The target was a MarR family transcriptional regulator from Lachnospiraceae, with this sequence: MKERSIRIKMEKDDSLHGKFVQLTHLYYRNTFKILSETGIHPKQIPLLILLDKRDGMSQKEISEELHISAPTVAVSMKRMEKAGIIERRNDEHDQRMVRIYLTAQGKEMIEKSRKCVEENEKMVFSGFSESEMCLMKRFFDQMIKNLGGDDKHHCCM

The starting design was a 67-residue minibinder: MTKEEATEFYEAQMRFAERLASEASSLKGLFDAVLLFSVAHFVGFKLEEVLRGEMTLEEFEAFISEI

A model of the two together, with the target as the first chain:
């Protein structure tokens, strides 16, 4: 029902705004699909990225950074530890403090996730010449500027 | 959980994605931002189901517990 409802809306709207809505939805949906097909659990990605940037966080720090309840963090940590993606260690200076670390398998999983994004990017932008890609970047830059964004990524022609 | 709390959770996911995008100085950072936007977009889609009465807040809370 949900996917059909969205698909019906997109098929009937040939305007630029309709194409933009359809593209945005398909872009993220396809990224999610590729991740799932690769065996990556997409809902774990925010935690994996956080730990990749800052290893050795406490559960409290993770809860605060991701705005996720402490019980939810605890459940996720147990699941990921059982899967071999993270490990827990007692803090060197306070043995009652537990710190969370990515394992080698966890680091490999976030790298695989990045490759899934690269794969999706290749599919989305396939079929364009170099000059068409350059023009497209200029079009995106203009639209970003119109909405008050940063326009620093100009194509040099 | 309340509708307000579910909305705040979604907004927090979006803020996290936006922060990484603003900090990105490499392809790795840009890919991380895309990954986070992909997750946040999915959460937003589920939140819309809640607001339309097609999913309960309890079901939504269970869904986000997998993060």
């Amino acid at each position: 029902m949900k996917e059909r409802s969205i698909r019906i809306k997109m098929e009937k709207d040939d305007s630029l705004h309709g194409k933009f809505v359809q593209l945005t939805h398909l872009y993220y949906r396809n990224t999610f699909k590729i991740l799932s097909e690769t065996g990556i659990h997409p809902k774990q990605i925010p935690l994996l990225i956080l730990l990749d940037k800052r290893d050795g966080m406490s559960q409290k720090e993770i809860s605060e950074e991701l705005h996720i309840s402490a019980p939810t963090v605890a459940v996720s940590m147990k699941r990921m530890e059982k899967a071999g993606i993270i490990e827990r260690r007692n803090d060197e200076h306070d043995q009652r403090m537990v710190r969370i670390y990515l394992t080698a398998q966890g680091k490999e999983m976030i790298e695989k996730s990045r490759k899934c994004v690269e794969e999706n990017e290749k599919m989305v932008f396939s079929g364009f010449s170099e000059s068409e890609m350059c023009l497209m970047k200029r079009f995106f830059d203009q639209m970003i500027k119109n909405l008050g964004g940063d326009d620093k990524h100009h194509c040099c022609m | 959980m309340t509708k307000e709390e579910a909305t705040e959770f979604y907004e927090a996911q979006m803020r996290f994605a936006e922060r990484l995008a603003s900090e990105a100085s490499s392809l790795k950072g840009l890919f991380d931002a895309v990954l986070l936007f992909s997750v946040a977009h999915f959460v937003g889609f589920k939140l819309e189901e809640v607001l339309r009465g097609e999913m309960t807040l309890e079901e939504f809370e269970a869904f986000i517990s997998e993060i």

Every structure and every change in binding described here was predicted by a computational model, and none was measured.

The first variant made the substitution E66->D in the binder's tail, and the verdict was a predicted gain. E66 had rested against target K43 and formed a salt bridge with it. The shorter aspartate kept that bridge, added another to target R79 and made a backbone hydrogen bond to K43. Binder F63 and I67 gained backbone hydrogen bonds too, suggesting a better seated tail. This became the parent sequence, the basis for the next variant.

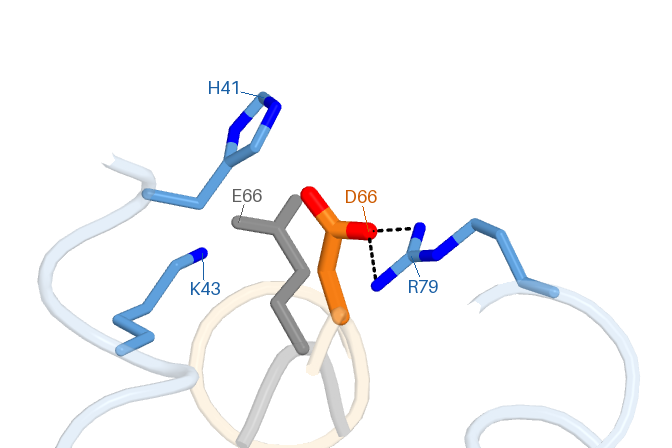
E66->D beside target H41, K43 and R79, with the old side chain gray, the new one orange and target residues blue. Each close-up shows one of several predicted models, with close polar atoms joined by dashes; the text counts only contacts that most of the models share.

Following F16->E, F42->L and I67->Q, the modelled complex showed severely impaired binding. In the binder's first helix, F16 had covered target P46, L50 and L66, a hydrophobic patch that glutamate failed to engage. Binder L42 still met target F32, but Q67 kept only target K43, losing I68, T72, S76 and R79. The losses at either 16 or 67 could have been responsible.

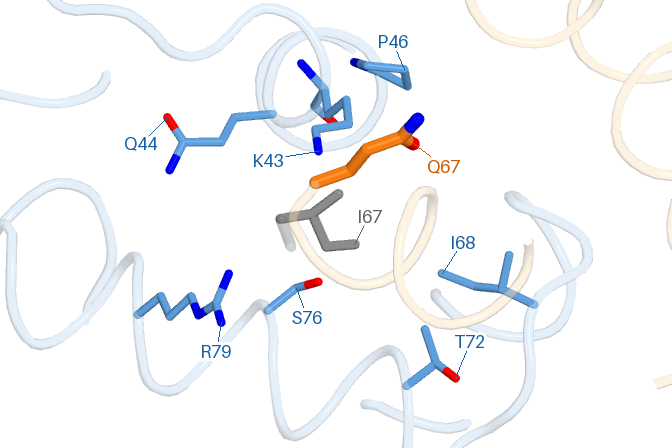
I67->Q among target K43, Q44, P46, I68, T72, S76 and R79.

The predicted effect of Q13->Y, F42->M and R52->E on binding was strongly negative. Binder Q13 had hydrogen-bonded to the target backbone at L66, whereas tyrosine bonded at P42 and K43. Binder M42 touched target R29 as well as F32, and E52 only grazed target K2. The whole pose shifted, perhaps to accommodate the tyrosine, though no substitution was tested alone.

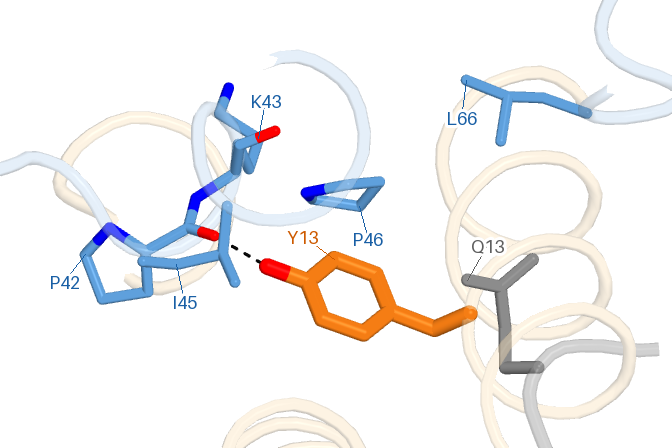
Q13->Y with target P42, K43, I45, P46 and L66.

The binder with I67->H was predicted to underperform the parent sequence. Its terminal isoleucine had nestled among target K43, I68, T72 and S76, with backbone hydrogen bonds to S76 and R79. Histidine touched only target V75. A branched aliphatic side chain apparently fitted this spot better than a flat, polar ring.

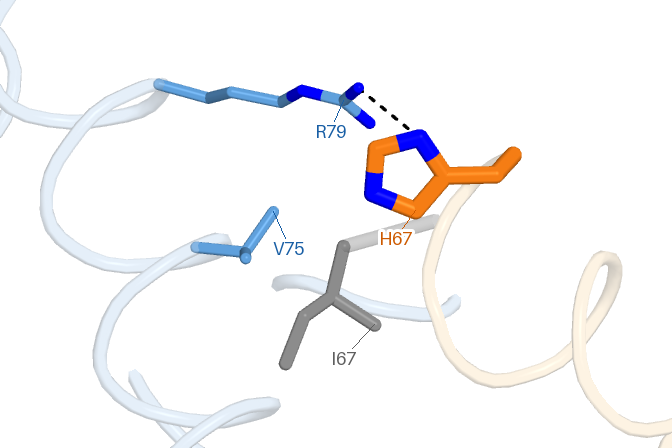
I67->H near target V75 and R79, with the old binder laid onto the new pose.

Where E23->R, L36->R and F37->I were made, computed affinity fell sharply. The binder could no longer be placed reliably, so the new contacts were unknown. In its second helix, L36 had lain against target P46 and I49, and F37 against target Y28, while E23 in the first had merely brushed target K53. Burying a charge at 36 was a plausible but unproven cause.

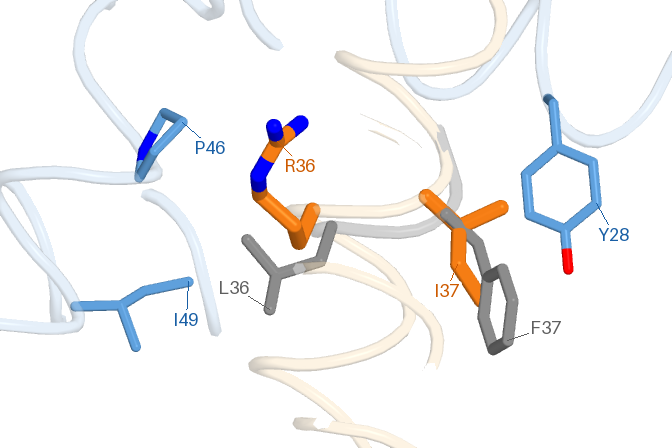
L36->R and F37->I with target Y28, P46 and I49.

F45->E improved predicted binding. In the parent sequence, the phenylalanine had leaned on target H25, and glutamate hydrogen-bonded to that histidine instead. A polar side chain seemed the better match for this part of the target, and E45 was carried forward alongside D66.

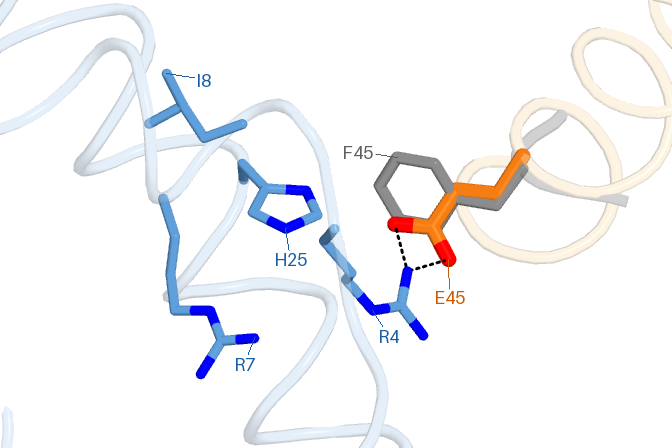
F45->E with target R4, R7, I8 and H25.

Next came F63->Y, and the computed verdict was neutral. Either ring in the binder's third helix lay against target K43 and kept the backbone hydrogen bond, so the hydroxyl added nothing evident. Elsewhere, binder F42 reached target R29, and D66 lost its backbone bond to target K43. The parent sequence stayed.

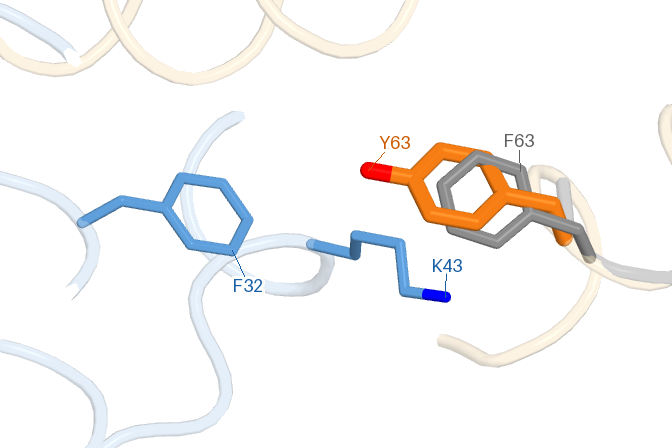
F63->Y beside target F32 and K43.

Following F16->W, L20->V and H41->F, the complex showed essentially unchanged predicted binding. Tryptophan covered the same hydrophobic patch and added target I49, while the smaller valine scarcely reached target K53. Binder F41 stayed against target H25 and Y28, but the hydrogen bonds from binder positions 41 and 45 to H25 disappeared. Gains and losses may have cancelled, and none of these was kept.

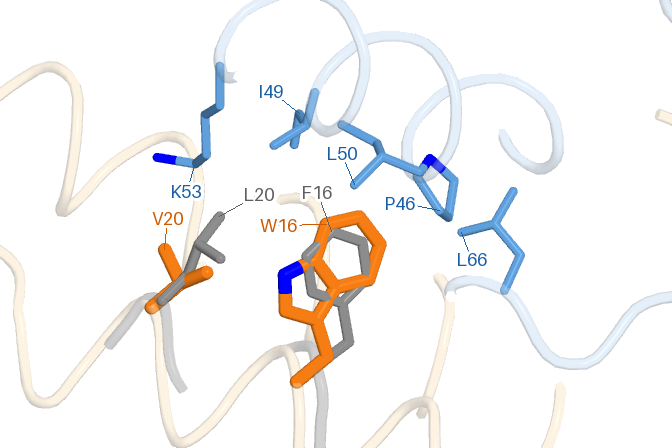
F16->W and L20->V with target P46, I49, L50, K53 and L66.

The modelled effect of F16->P, R19->E and S65->D on binding was heavily negative. Proline abandoned the hydrophobic patch and may have distorted the first helix, while reversing the charge at 19 removed a salt bridge to target E65. Binder position 65 traded contact with target T72 for a backbone hydrogen bond to R79. Again, losing the ring at 16 accompanied a large drop without being isolated as its cause.

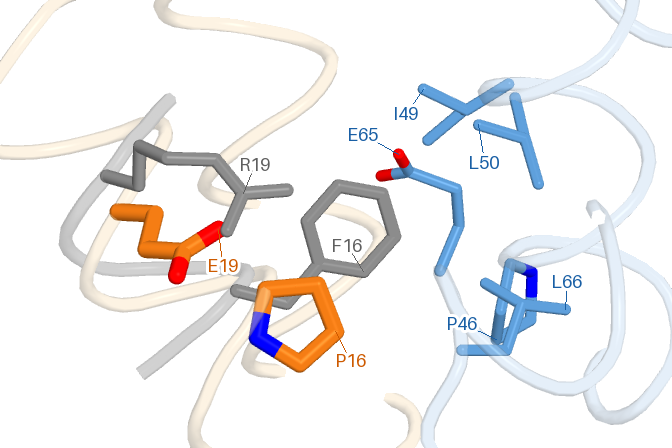
F16->P and R19->E with target P46, I49, L50, E65 and L66.

The binder with L20->V, F42->N and V43->Y was predicted to outbind the parent sequence. V20 and N42 preserved contacts with target K53 and F32 respectively, and tyrosine reached target K43, where valine had found no steady partner. Binder E45 exchanged its hydrogen bond to target H25 for a salt bridge to R29, and binder I67 gained target Q44. Salt bridges from binder K28 to target D52 and from binder D66 to target K43 were lost. The added aromatic contact may have helped, but credit belonged to the group, and all three substitutions entered the parent sequence.

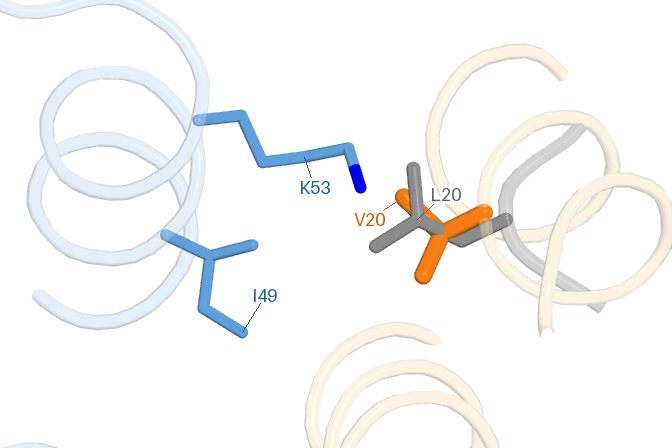
L20->V beside target I49 and K53.

Where R15->Q was made, expected affinity was preserved. Neither side chain at this first-helix position touched the target consistently, which probably explained the indifference. The parent sequence kept R15.

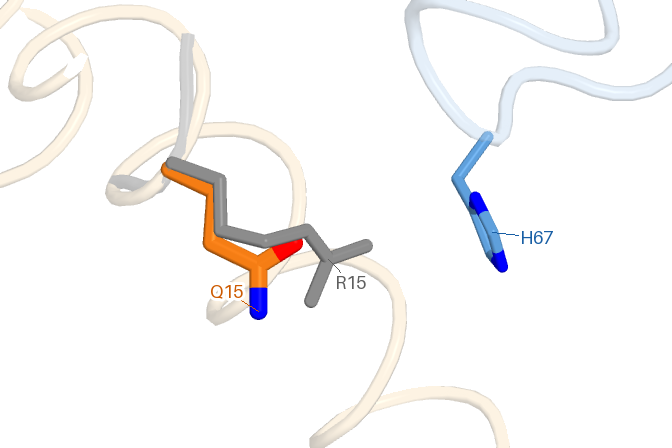
R15->Q with target H67.

S38->E greatly weakened predicted binding. The serine, midway along the binder's second helix, had sat against target Y28 and T31. Glutamate touched both too, but binder F37, H41 and N42 lost their respective contacts with target Y28, H25 and F32. The longer, charged side chain probably pried this stretch of helix away.

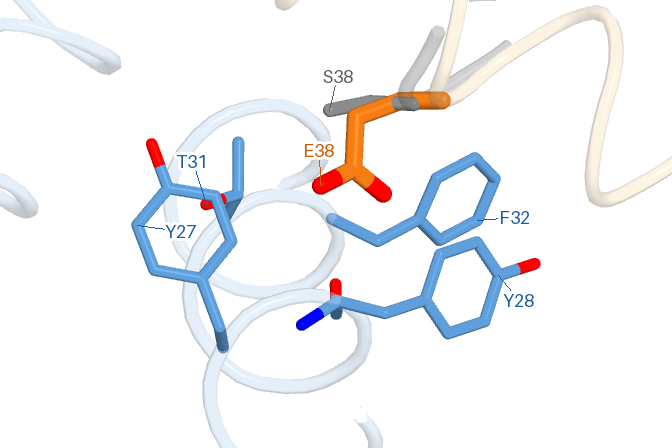
S38->E among target Y27, Y28, T31 and F32.

For F63->H, the predicted verdict was neutral. Histidine kept the packing and backbone hydrogen bond with target K43, and binder D66 regained its salt bridge to that lysine. As with tyrosine, a different ring seemed to serve equally well, and F63 remained.

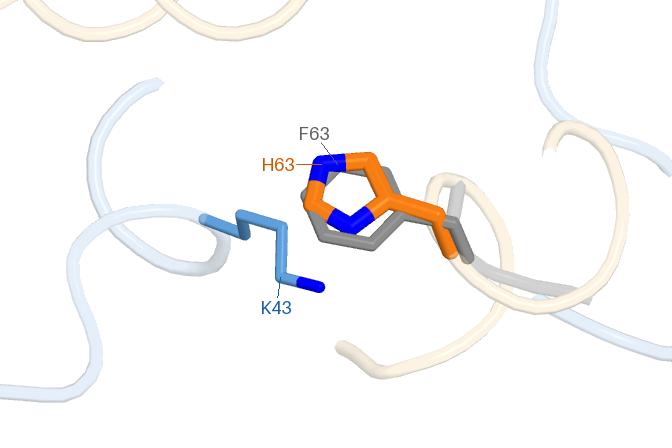
F63->H beside target K43.

Following S65->Q, modelled binding was about the same. The binder's serine had hydrogen-bonded to target T72, whereas glutamine simply rested against it. That bond appeared replaceable, though the substitution was not adopted.

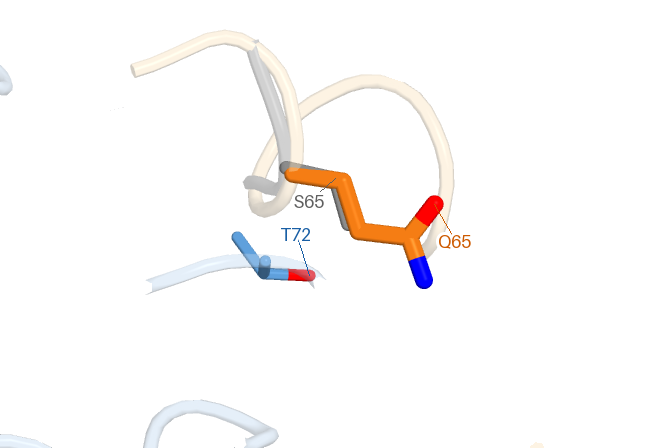
S65->Q beside target T72.

The computed effect of N42->V on binding was neutral. Valine met target F32 as asparagine had, and binder E45 recovered its hydrogen bond to target H25. Every side chain tried at 42 had reached F32, suggesting an undemanding contact. N42 stayed.

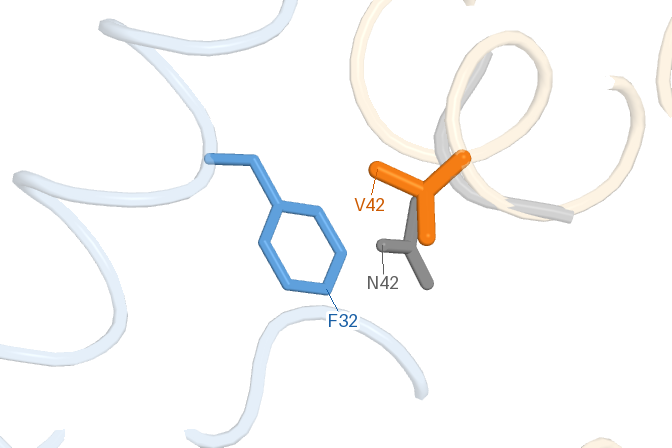
N42->V beside target F32.

The binder with Q13->H, F31->Q and S65->T matched the parent sequence in predicted binding. Histidine replaced the hydrogen bond to the target backbone with packing against P46 and L66. Glutamine still lay along target R114 and V117 and now hydrogen-bonded to E118, perhaps compensating for the lost ring. Threonine touched target T72 without serine's hydrogen bond, and binder I67 lost its backbone bond to target S76. Nothing was carried forward.

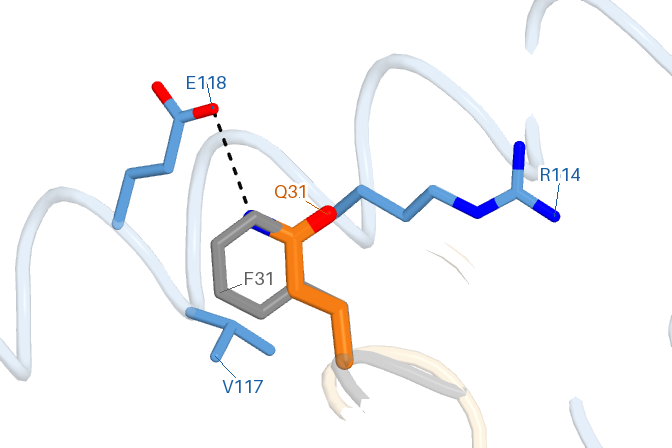
F31->Q with target R114, V117 and E118.

Where S26->W, Y43->E and F63->Y were made, predicted affinity plunged, and the model found no dependable arrangement for the complex. Binder S26 had occupied a loop with no lasting target contact, while Y43 and F63 had both met target K43. Since F63->Y alone had been tolerated in an earlier parent sequence, suspicion fell on the other two substitutions or the combination, but no contacts could settle it.

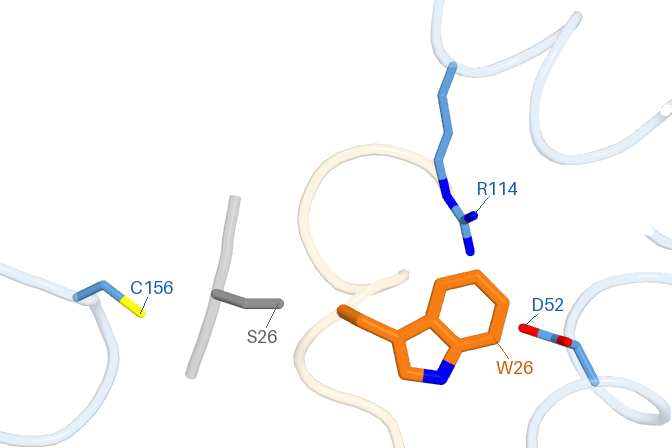
S26->W with target D52, R114 and C156, the variant laid onto the earlier design's pose.

K28->D, L30->V and Y43->D together had no appreciable effect on predicted binding. Aspartate at 28 turned a like-charge encounter with target R114 into a salt bridge, but sat near the negative target E111. Position 30 stayed out of contact. Binder D43 lost target K43, and the tail shed contacts with target K43 and Q44, while binder V39 gained target I45. These effects may have balanced, and the parent sequence was retained.

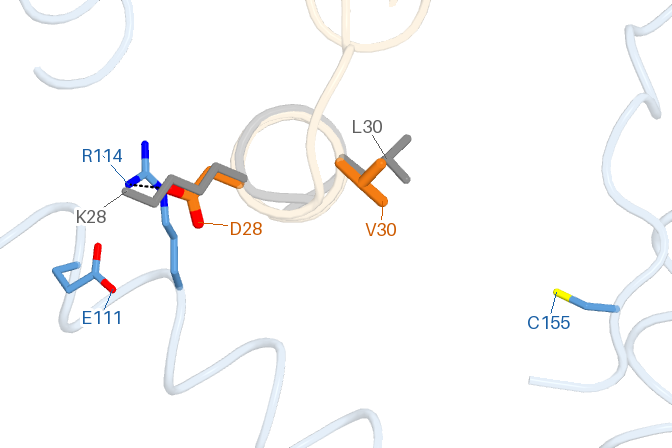
K28->D and L30->V with target E111, R114 and C155.

For H41->Y, the modelled verdict was neutral. Tyrosine kept histidine's contacts with target H25 and Y28, added a hydrogen bond to H25 and reached R29. The richer contacts did not explain the flat result, and binder H41 stayed.

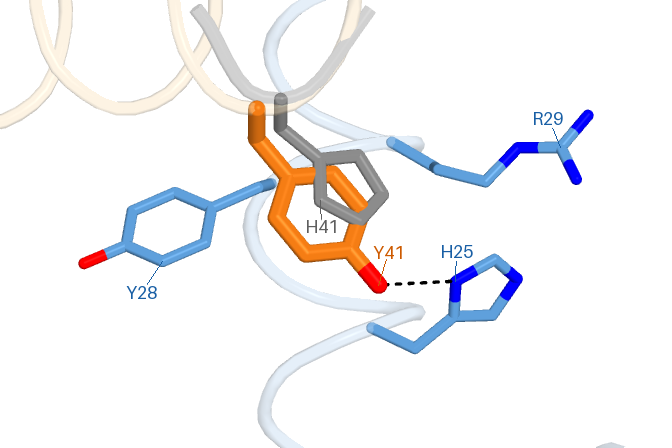
H41->Y with target H25, Y28 and R29.

The best design overall carried L20->V, F42->N, V43->Y, F45->E and E66->D. It had a confidently modelled interface and was predicted to bind far better than the start: MTKEEATEFYEAQMRFAERVASEASSLKGLFDAVLLFSVAHNYGEKLEEVLRGEMTLEEFEAFISDI

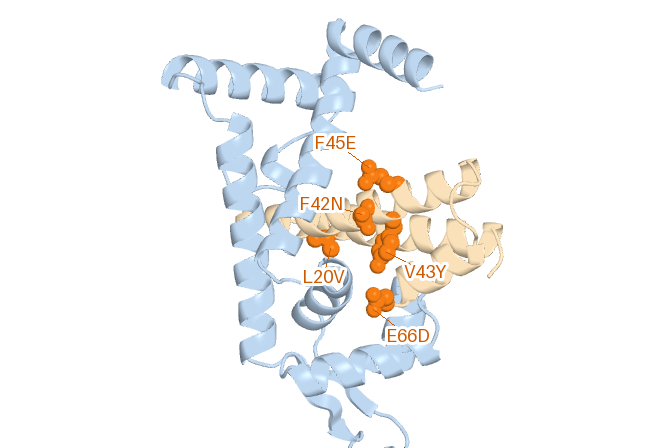
The whole final complex, with the target pale blue, the binder pale orange and side chains that differ from the start as orange spheres.

So what did this target want? The predictions favored a largely hydrophobic second helix, with binder V34, L35, L36 and V39 against a target surface including Y27, I45, P46, I49 and V117, and binder F37 on target Y28. Small serine at 38 did far better than glutamate. In the first helix, the better designs kept a large aromatic at 16 over target P46, L50 and L66. They also retained salt bridges from binder R19 to target E65 and from binder D32 to target R114, though neither was tested alone.

Around that core, the predictions favored glutamate at binder position 45 near target H25 and R29, aspartate at 66 near target K43 and R79, and isoleucine at 67. Binder positions 15, 41, 42, 63 and 65 each tolerated a substitution, with only rings tried at 41 and 63. The clearest things to avoid were glutamate at 38 and histidine at 67. On the less certain evidence of combined substitutions, the predictions also disfavored removing the aromatic at 16, placing a charge at 36 and putting tyrosine at 13.